Engineer: The site has a lone tryptophan, on a strand beside a mostly helical surface. It belongs to GrpE from Actinomycetota, with this sequence: MADQAIPSEDAETEIDIEETATEVDEETPSEVENPEILILKEQNAALLADLQRVQAEFDNFRRQNAKRQADLVEQAGGTLAEKLLPVLDACDAGIQQGLEDVIPVRNALIETLQGEGLEVVAHSGVEFDPERHDAIMHEAKEDSDKTTVDEIMRSGYLWKGRTIRPAMVRTIGPA

The starting minibinder, 72 residues long, is: MRRRSSSSDEEDEEEDEEVKEIIEIALRILMEILEEFEQSDGNPAFDWPIEILRELIRRVMEIYDEVAEDED

The predicted pose of the binder on its target:
């Protein structure tokens, strides 16, 4: 059976103070347990409990390590996205000036990053969300009951649901 | 250096030069980020960002080559 990972001290104790292990004598061996056997059973139970505790601790460590690795990968991707924001802003500025041949560069960057978890915050006409938008200007509108994004002045970006940079917007809504 | 001076349409030539400058800046930044991430190559958290950067550089280089060819 599988006692090889079992502590060798228990095996040595058995050897050291054995009466006959089989209890071959004339006595009635089955109902009354030898005190040495009771001690070994307690030691085996304690070792099993220790192994079970170590296994649970190892499982917890593995689970926490897997989560830590996933967090590190997410942070590395967020770092990449943050470092690319100046490139995206330069593309947007060139496109805004009418340099239409920059559009494929911006699209390549955005499409590749969107497949990995990037989200662009650049849509007007949506309801203002302070986690995604930074309102730097506001226009009052008499018949509005909601604050909405009227103009995107600088694109915002999220990485896997977490805001890297809010969009700079002009809002329109109640005074 | 693929840029040529054109004599007859200064605004279009200036815009083409600006496009090339933006793409060159983008490529420089992408390559600098790639070099930085490759220095942490012992950290597997950077394996997929490195793959993404290489793909981005490849795609942007293809676009740059197309813009440079149209200048002729």
């Amino acid at each position: 059976m599988a006692d090889q990972a079992i502590p060798s001290e228990d095996a040595e104790t058995e050897i050291d103070i054995e009466e006959t292990a089989t209890e071959v004598d004339e006595e009635t061996p089955s109902e009354v347990e030898n005190p040495e056997i009771l001690i070994l059973k307690e030691q085996n139970a304690a070792l099993l409990a220790d192994l079970q505790r170590v296994q649970a601790e190892f499982d917890n460590f593995r689970r926490q390590n897997a989560k830590r690795q996933a967090d590190l990968v997410e942070q590395a991707g967020g770092t990449l996205a943050e470092k690319l924001l100046p490139v995206l802003d330069a593309c947007d500025a060139g496109i805004q000036q009418g340099l239409e041949d920059v559009i494929p560069v911006r699209n390549a960057l955005i499409e590749t990053l969107q497949g990995e978890g990037l989200e662009v915050v650049a849509h007007s006409g949506v309801e203002f969300d302070p986690e995604r938008h930074d309102a730097i200007m506001h226009e009052a509108k008499e018949d509005s009951d909601k604050t909405t994004v009227d103009e995107i002045m600088r694109s915002g970006y999220l990485w896997k649901g977490r805001t890297i940079r809010p969009a700079m917007v002009r809002t329109i809504g109640p005074a | 250096m693929r840029r040529r001076s054109s004599s007859s349409d200064e605004e279009d030539e200036e815009e083409d030069e600006e496009v090339k400058e933006i793409i060159e800046i983008a490529l420089r930044i992408l390559m600098e980020i790639l070099e930085e991430f490759e220095q942490s190559d012992g950290n597997p958290a950077f394996d997929w960002p490195i793959e993404i950067l290489r793909e981005l550089i490849r795609r942007v280089m293809e676009i740059y080559d197309e813009v440079a060819e149209d200048e002729d």

Analyst: Two binder helices lie against that surface. All structures and binding outcomes here are computed predictions, plausible guesses rather than measured results. Each variant is compared with the template, the best design so far.

Engineer: In the binder's first helix, Ile22 touches the target's Val102. How well does it bind after I22V?

Analyst: Probably better, according to the prediction, so this becomes the template. Valine still meets Val102, while contacts from binder Leu30 and Trp48 weaken. The contacts don't explain the gain.

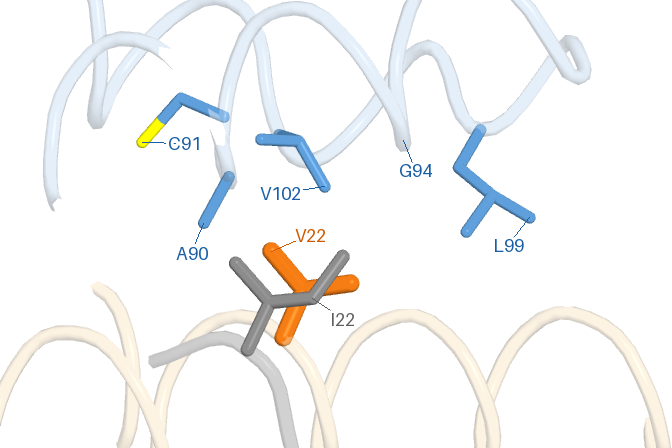
I22V near the target's Cys91 and Val102, with the old side chain gray, the new one orange and target residues blue. Only one of the repeated predictions is pictured each time, with dashes for its possible hydrogen bonds; the text follows the consensus of the predictions, so the two can differ.

Engineer: Leu53, in the second helix, rests on the target's Leu80. Which way does affinity move with L53M?

Analyst: Downward, in the prediction. Methionine also reaches Leu84, but its flexibility may cost more than that contact returns.

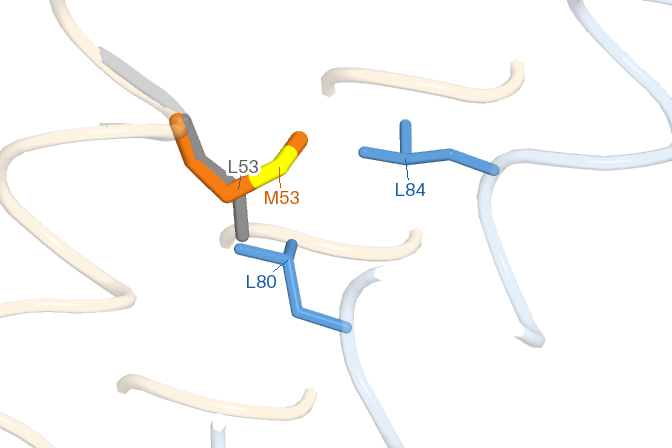
L53M beside the target's Leu80 and Leu84.

Engineer: Leu30, in the first helix, only grazes the target's Leu84 and Leu109. Is binding impaired by L30F?

Analyst: Not at all; predicted binding is enhanced, and Phe30 joins the template. The ring settles against Leu84, Val87 and Leu109, probably filling hydrophobic space that leucine leaves open.

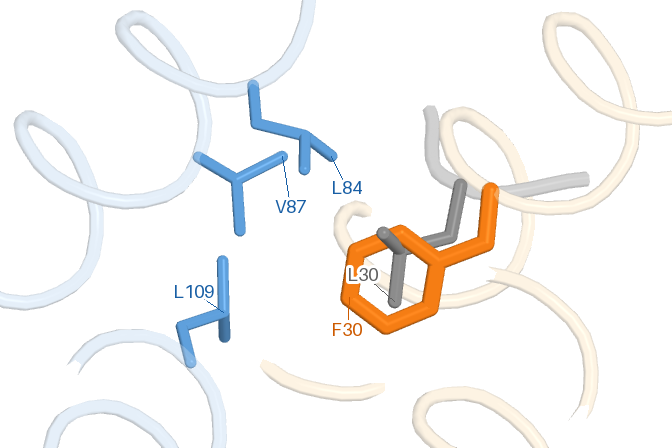
L30F with the target's Leu84, Val87 and Leu109.

Engineer: Second-helix Leu56 contacts the target's Leu109 and Thr112. How does L56M fare?

Analyst: It is predicted to bind far less well. Methionine adds Leu84 and Leu113, yet the compact, branched leucine seems to fit better.

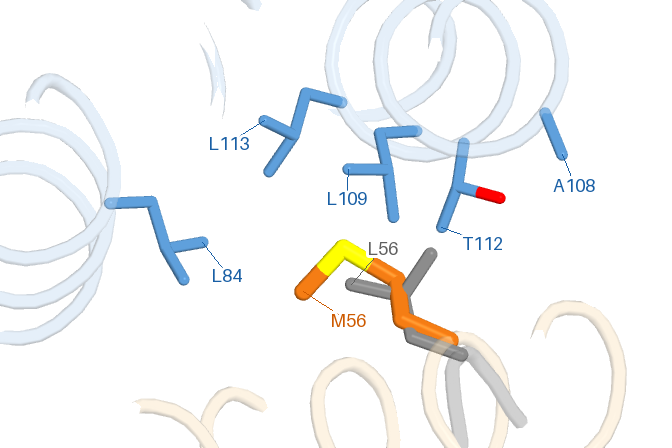
L56M among the target's Leu84, Leu109, Thr112 and Leu113.

Engineer: Glu18, in the first helix, lies against the target's Leu99. Where does E18M take affinity?

Analyst: Downward, as modelled. Methionine touches the same leucine, so the contacts offer no clear reason.

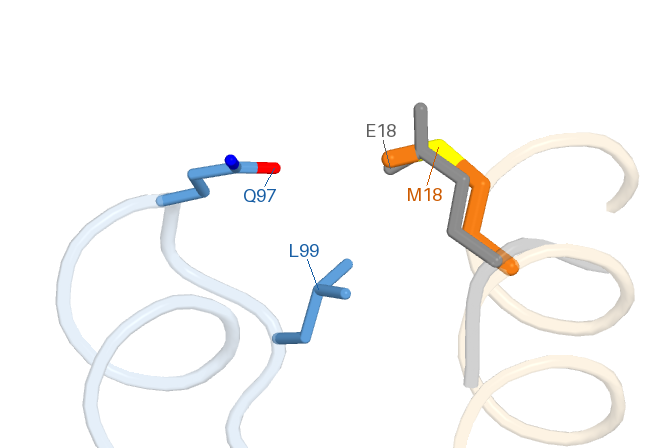
E18M near the target's Gln97 and Leu99.

Engineer: Second-helix Arg59 touches the target's Ala108, forms a salt bridge with Glu111 and hydrogen-bonds to Thr112. Does R59K impair binding?

Analyst: No, it's predicted to be preserved, and the template stays. Lysine keeps the Ala108 contact and the hydrogen bond, suggesting the salt bridge is dispensable.

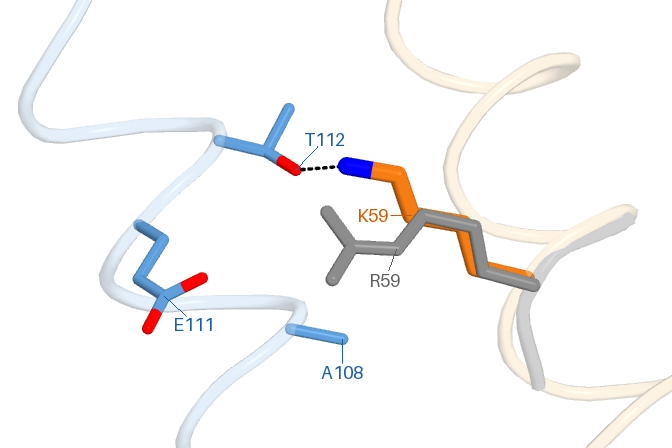
R59K facing the target's Ala108, Glu111 and Thr112.

Engineer: First-helix Phe37 covers the target's Thr79, Leu80 and Lys83. How well does the F37A variant bind?

Analyst: Much less well, in the model. Alanine makes no steady contact, and small gains elsewhere along the helix apparently cannot replace the surface the ring buries.

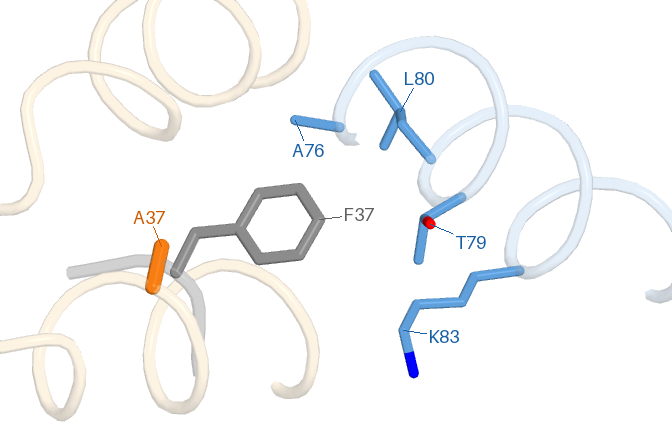
F37A opposite the target's Thr79, Leu80 and Lys83.

Engineer: Back to Arg59, which meets the target's Ala108, Glu111 and Thr112. Which way does affinity go with R59L?

Analyst: The prediction is downward. Leucine retains only Ala108. Since lysine is tolerated, the hydrogen bond or the positive charge is probably what matters.

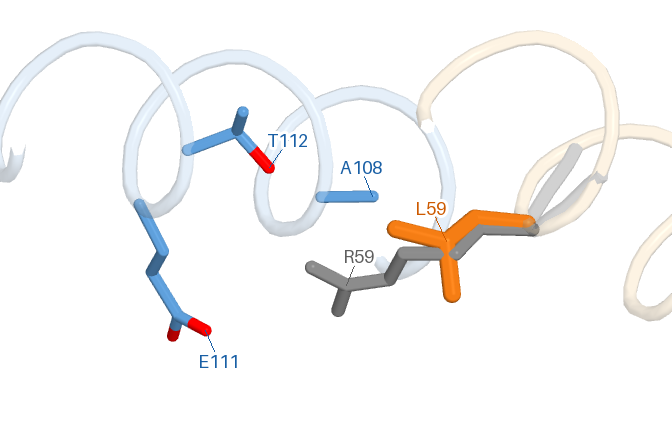
R59L beside the target's Ala108, Glu111 and Thr112.

Engineer: Pro49, in the second helix, sits against the target's Ala76 and Leu80. Is binding hurt by P49F?

Analyst: Yes, severely, according to the prediction. The binder can no longer be placed with confidence, so any reason is tentative, but the ring may be too bulky for so close an approach.

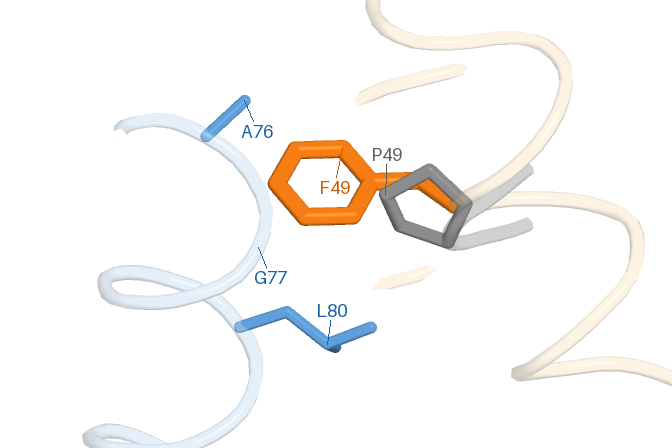
P49F near the target's Ala76, Gly77 and Leu80.

Engineer: The template's Phe30 contacts the target's Leu84, Val87 and Leu109. What about F30T?

Analyst: Binding is expected to be far weaker. Threonine only brushes Leu84 and Val87. Together with the leucine comparison, this suggests that the patch rewards a large nonpolar side chain.

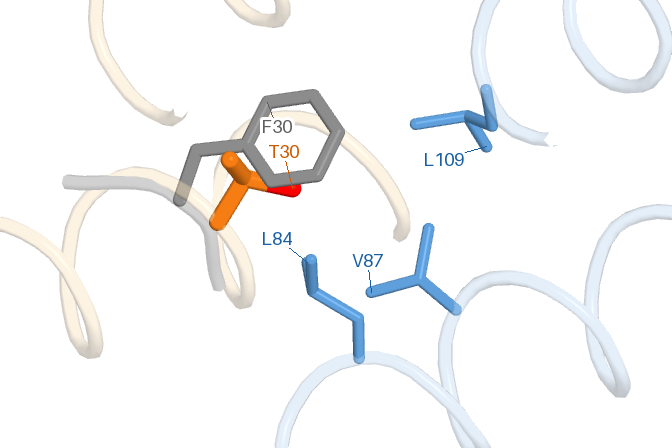
F30T with the target's Leu84, Val87 and Leu109.

Engineer: Glu15, early in the first helix, touches Leu99 in a target loop. Which direction does affinity take with E15Y?

Analyst: Upward, as computed, and Tyr15 is carried forward. It lies against Leu99 and Asp101, hydrogen-bonding to Asp101 and to the backbone of both Glu100 and Asp101. Binder Asp16 also no longer sits close to the like-charged Asp101. The new bonds and reduced repulsion may both help.

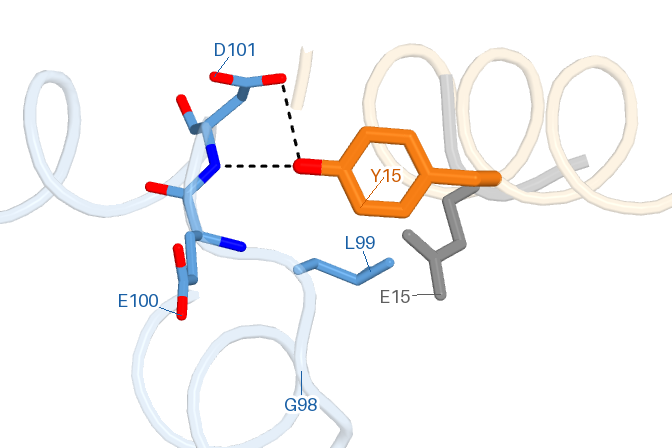
E15Y beside the target's Leu99, Glu100 and Asp101.

Engineer: In this template, Leu56 still meets the target's Leu109 and Thr112. Does L56M impair binding here?

Analyst: Yes, predicted binding falls, though less steeply than before. Methionine again adds Leu84 and Leu113, so touching more residues need not mean fitting better.

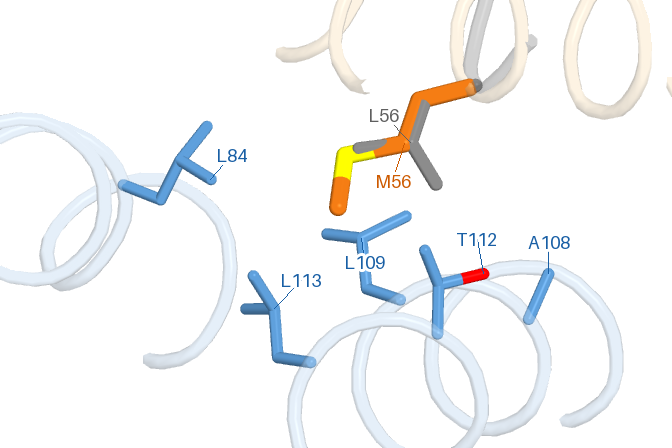
L56M near the target's Leu84, Leu109, Thr112 and Leu113.

Engineer: First-helix Val19 contacts the target's Leu99 and Asp101. How well does the binder hold after V19P?

Analyst: Far less well, as modelled. Proline keeps only Leu99, while binder Tyr15 loses that leucine and its hydrogen bonds to Asp101. Lacking a backbone amide hydrogen, proline likely distorts the helix that positions the tyrosine.

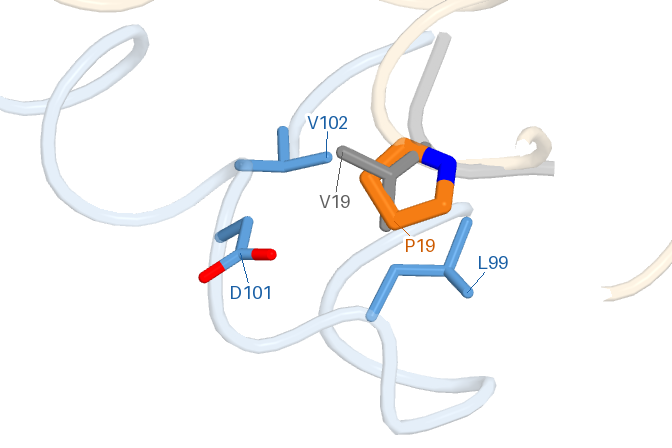
V19P near the target's Leu99, Asp101 and Val102.

Engineer: Ile33, in the same helix, touches the target's Lys83 and Leu84. Where does affinity go with I33H?

Analyst: It's expected to stay put, so Ile33 remains. Histidine keeps only Lys83, and binder Phe37 loses its contacts, while binder Leu53 gains Leu84. The contacts don't readily explain why this costs so little.

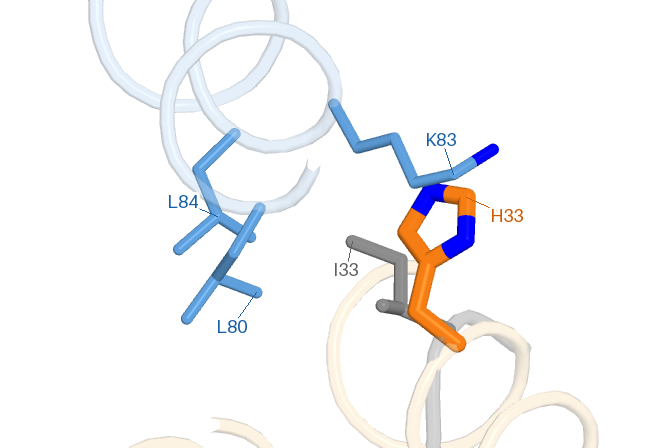
I33H beside the target's Leu80, Lys83 and Leu84.

Engineer: The template's Phe37 lies over the target's Thr79, Leu80 and Lys83. Is binding impaired by F37Y?

Analyst: No, it's preserved in the model, and the template is unchanged. Tyrosine holds only Lys83, and binder Ile33 loses Leu84. Given the alanine result, a bulky side chain may matter more here than its exact contacts.

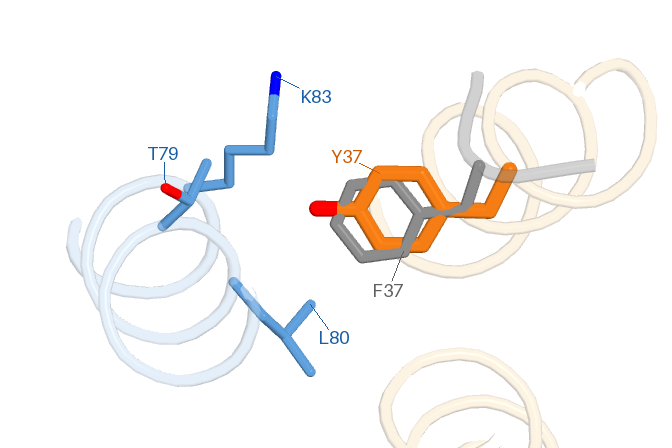
F37Y opposite the target's Thr79, Leu80 and Lys83.

Engineer: Which design is best overall?

Analyst: The one with E15Y+I22V+L30F, predicted to bind far better than the start, with a confidently modelled interface: MRRRSSSSDEEDEEYDEEVKEVIEIALRIFMEILEEFEQSDGNPAFDWPIEILRELIRRVMEIYDEVAEDED

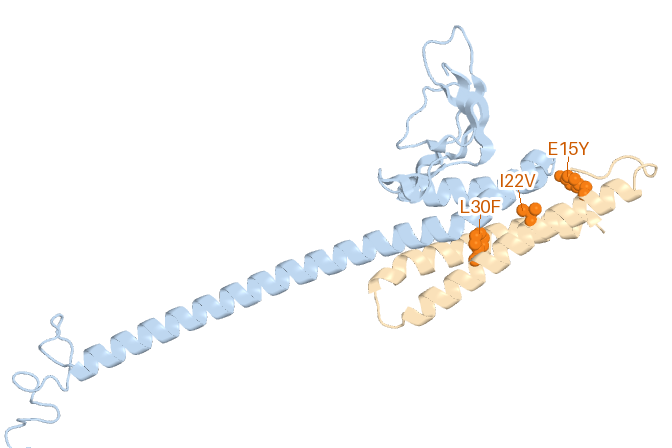
The final complex, with the target pale blue, the binder pale orange and the substituted side chains as orange spheres.

Engineer: What does this target want from a binder?

Analyst: The predictions favor a hydrophobic face with polar contacts at its edges. On the binder's first helix, that means tyrosine at 15 for the target's Leu99 to Asp101 stretch, valine at 19 and 22, phenylalanine at 30 against Leu84, Val87 and Leu109, and an aromatic ring at 37. Position 33 tolerates histidine.

On the second helix, they favor keeping Pro49, Leu53 and Leu56, with arginine or lysine at 59 to hydrogen-bond to the target's Thr112. Binder Trp48 meets the target's tryptophan, Trp159, though no variant tests its importance. The changes to avoid are small side chains at 30 or 37, a bulky ring at 49, proline at 19, leucine at 59, and methionine at 18, 53 or 56.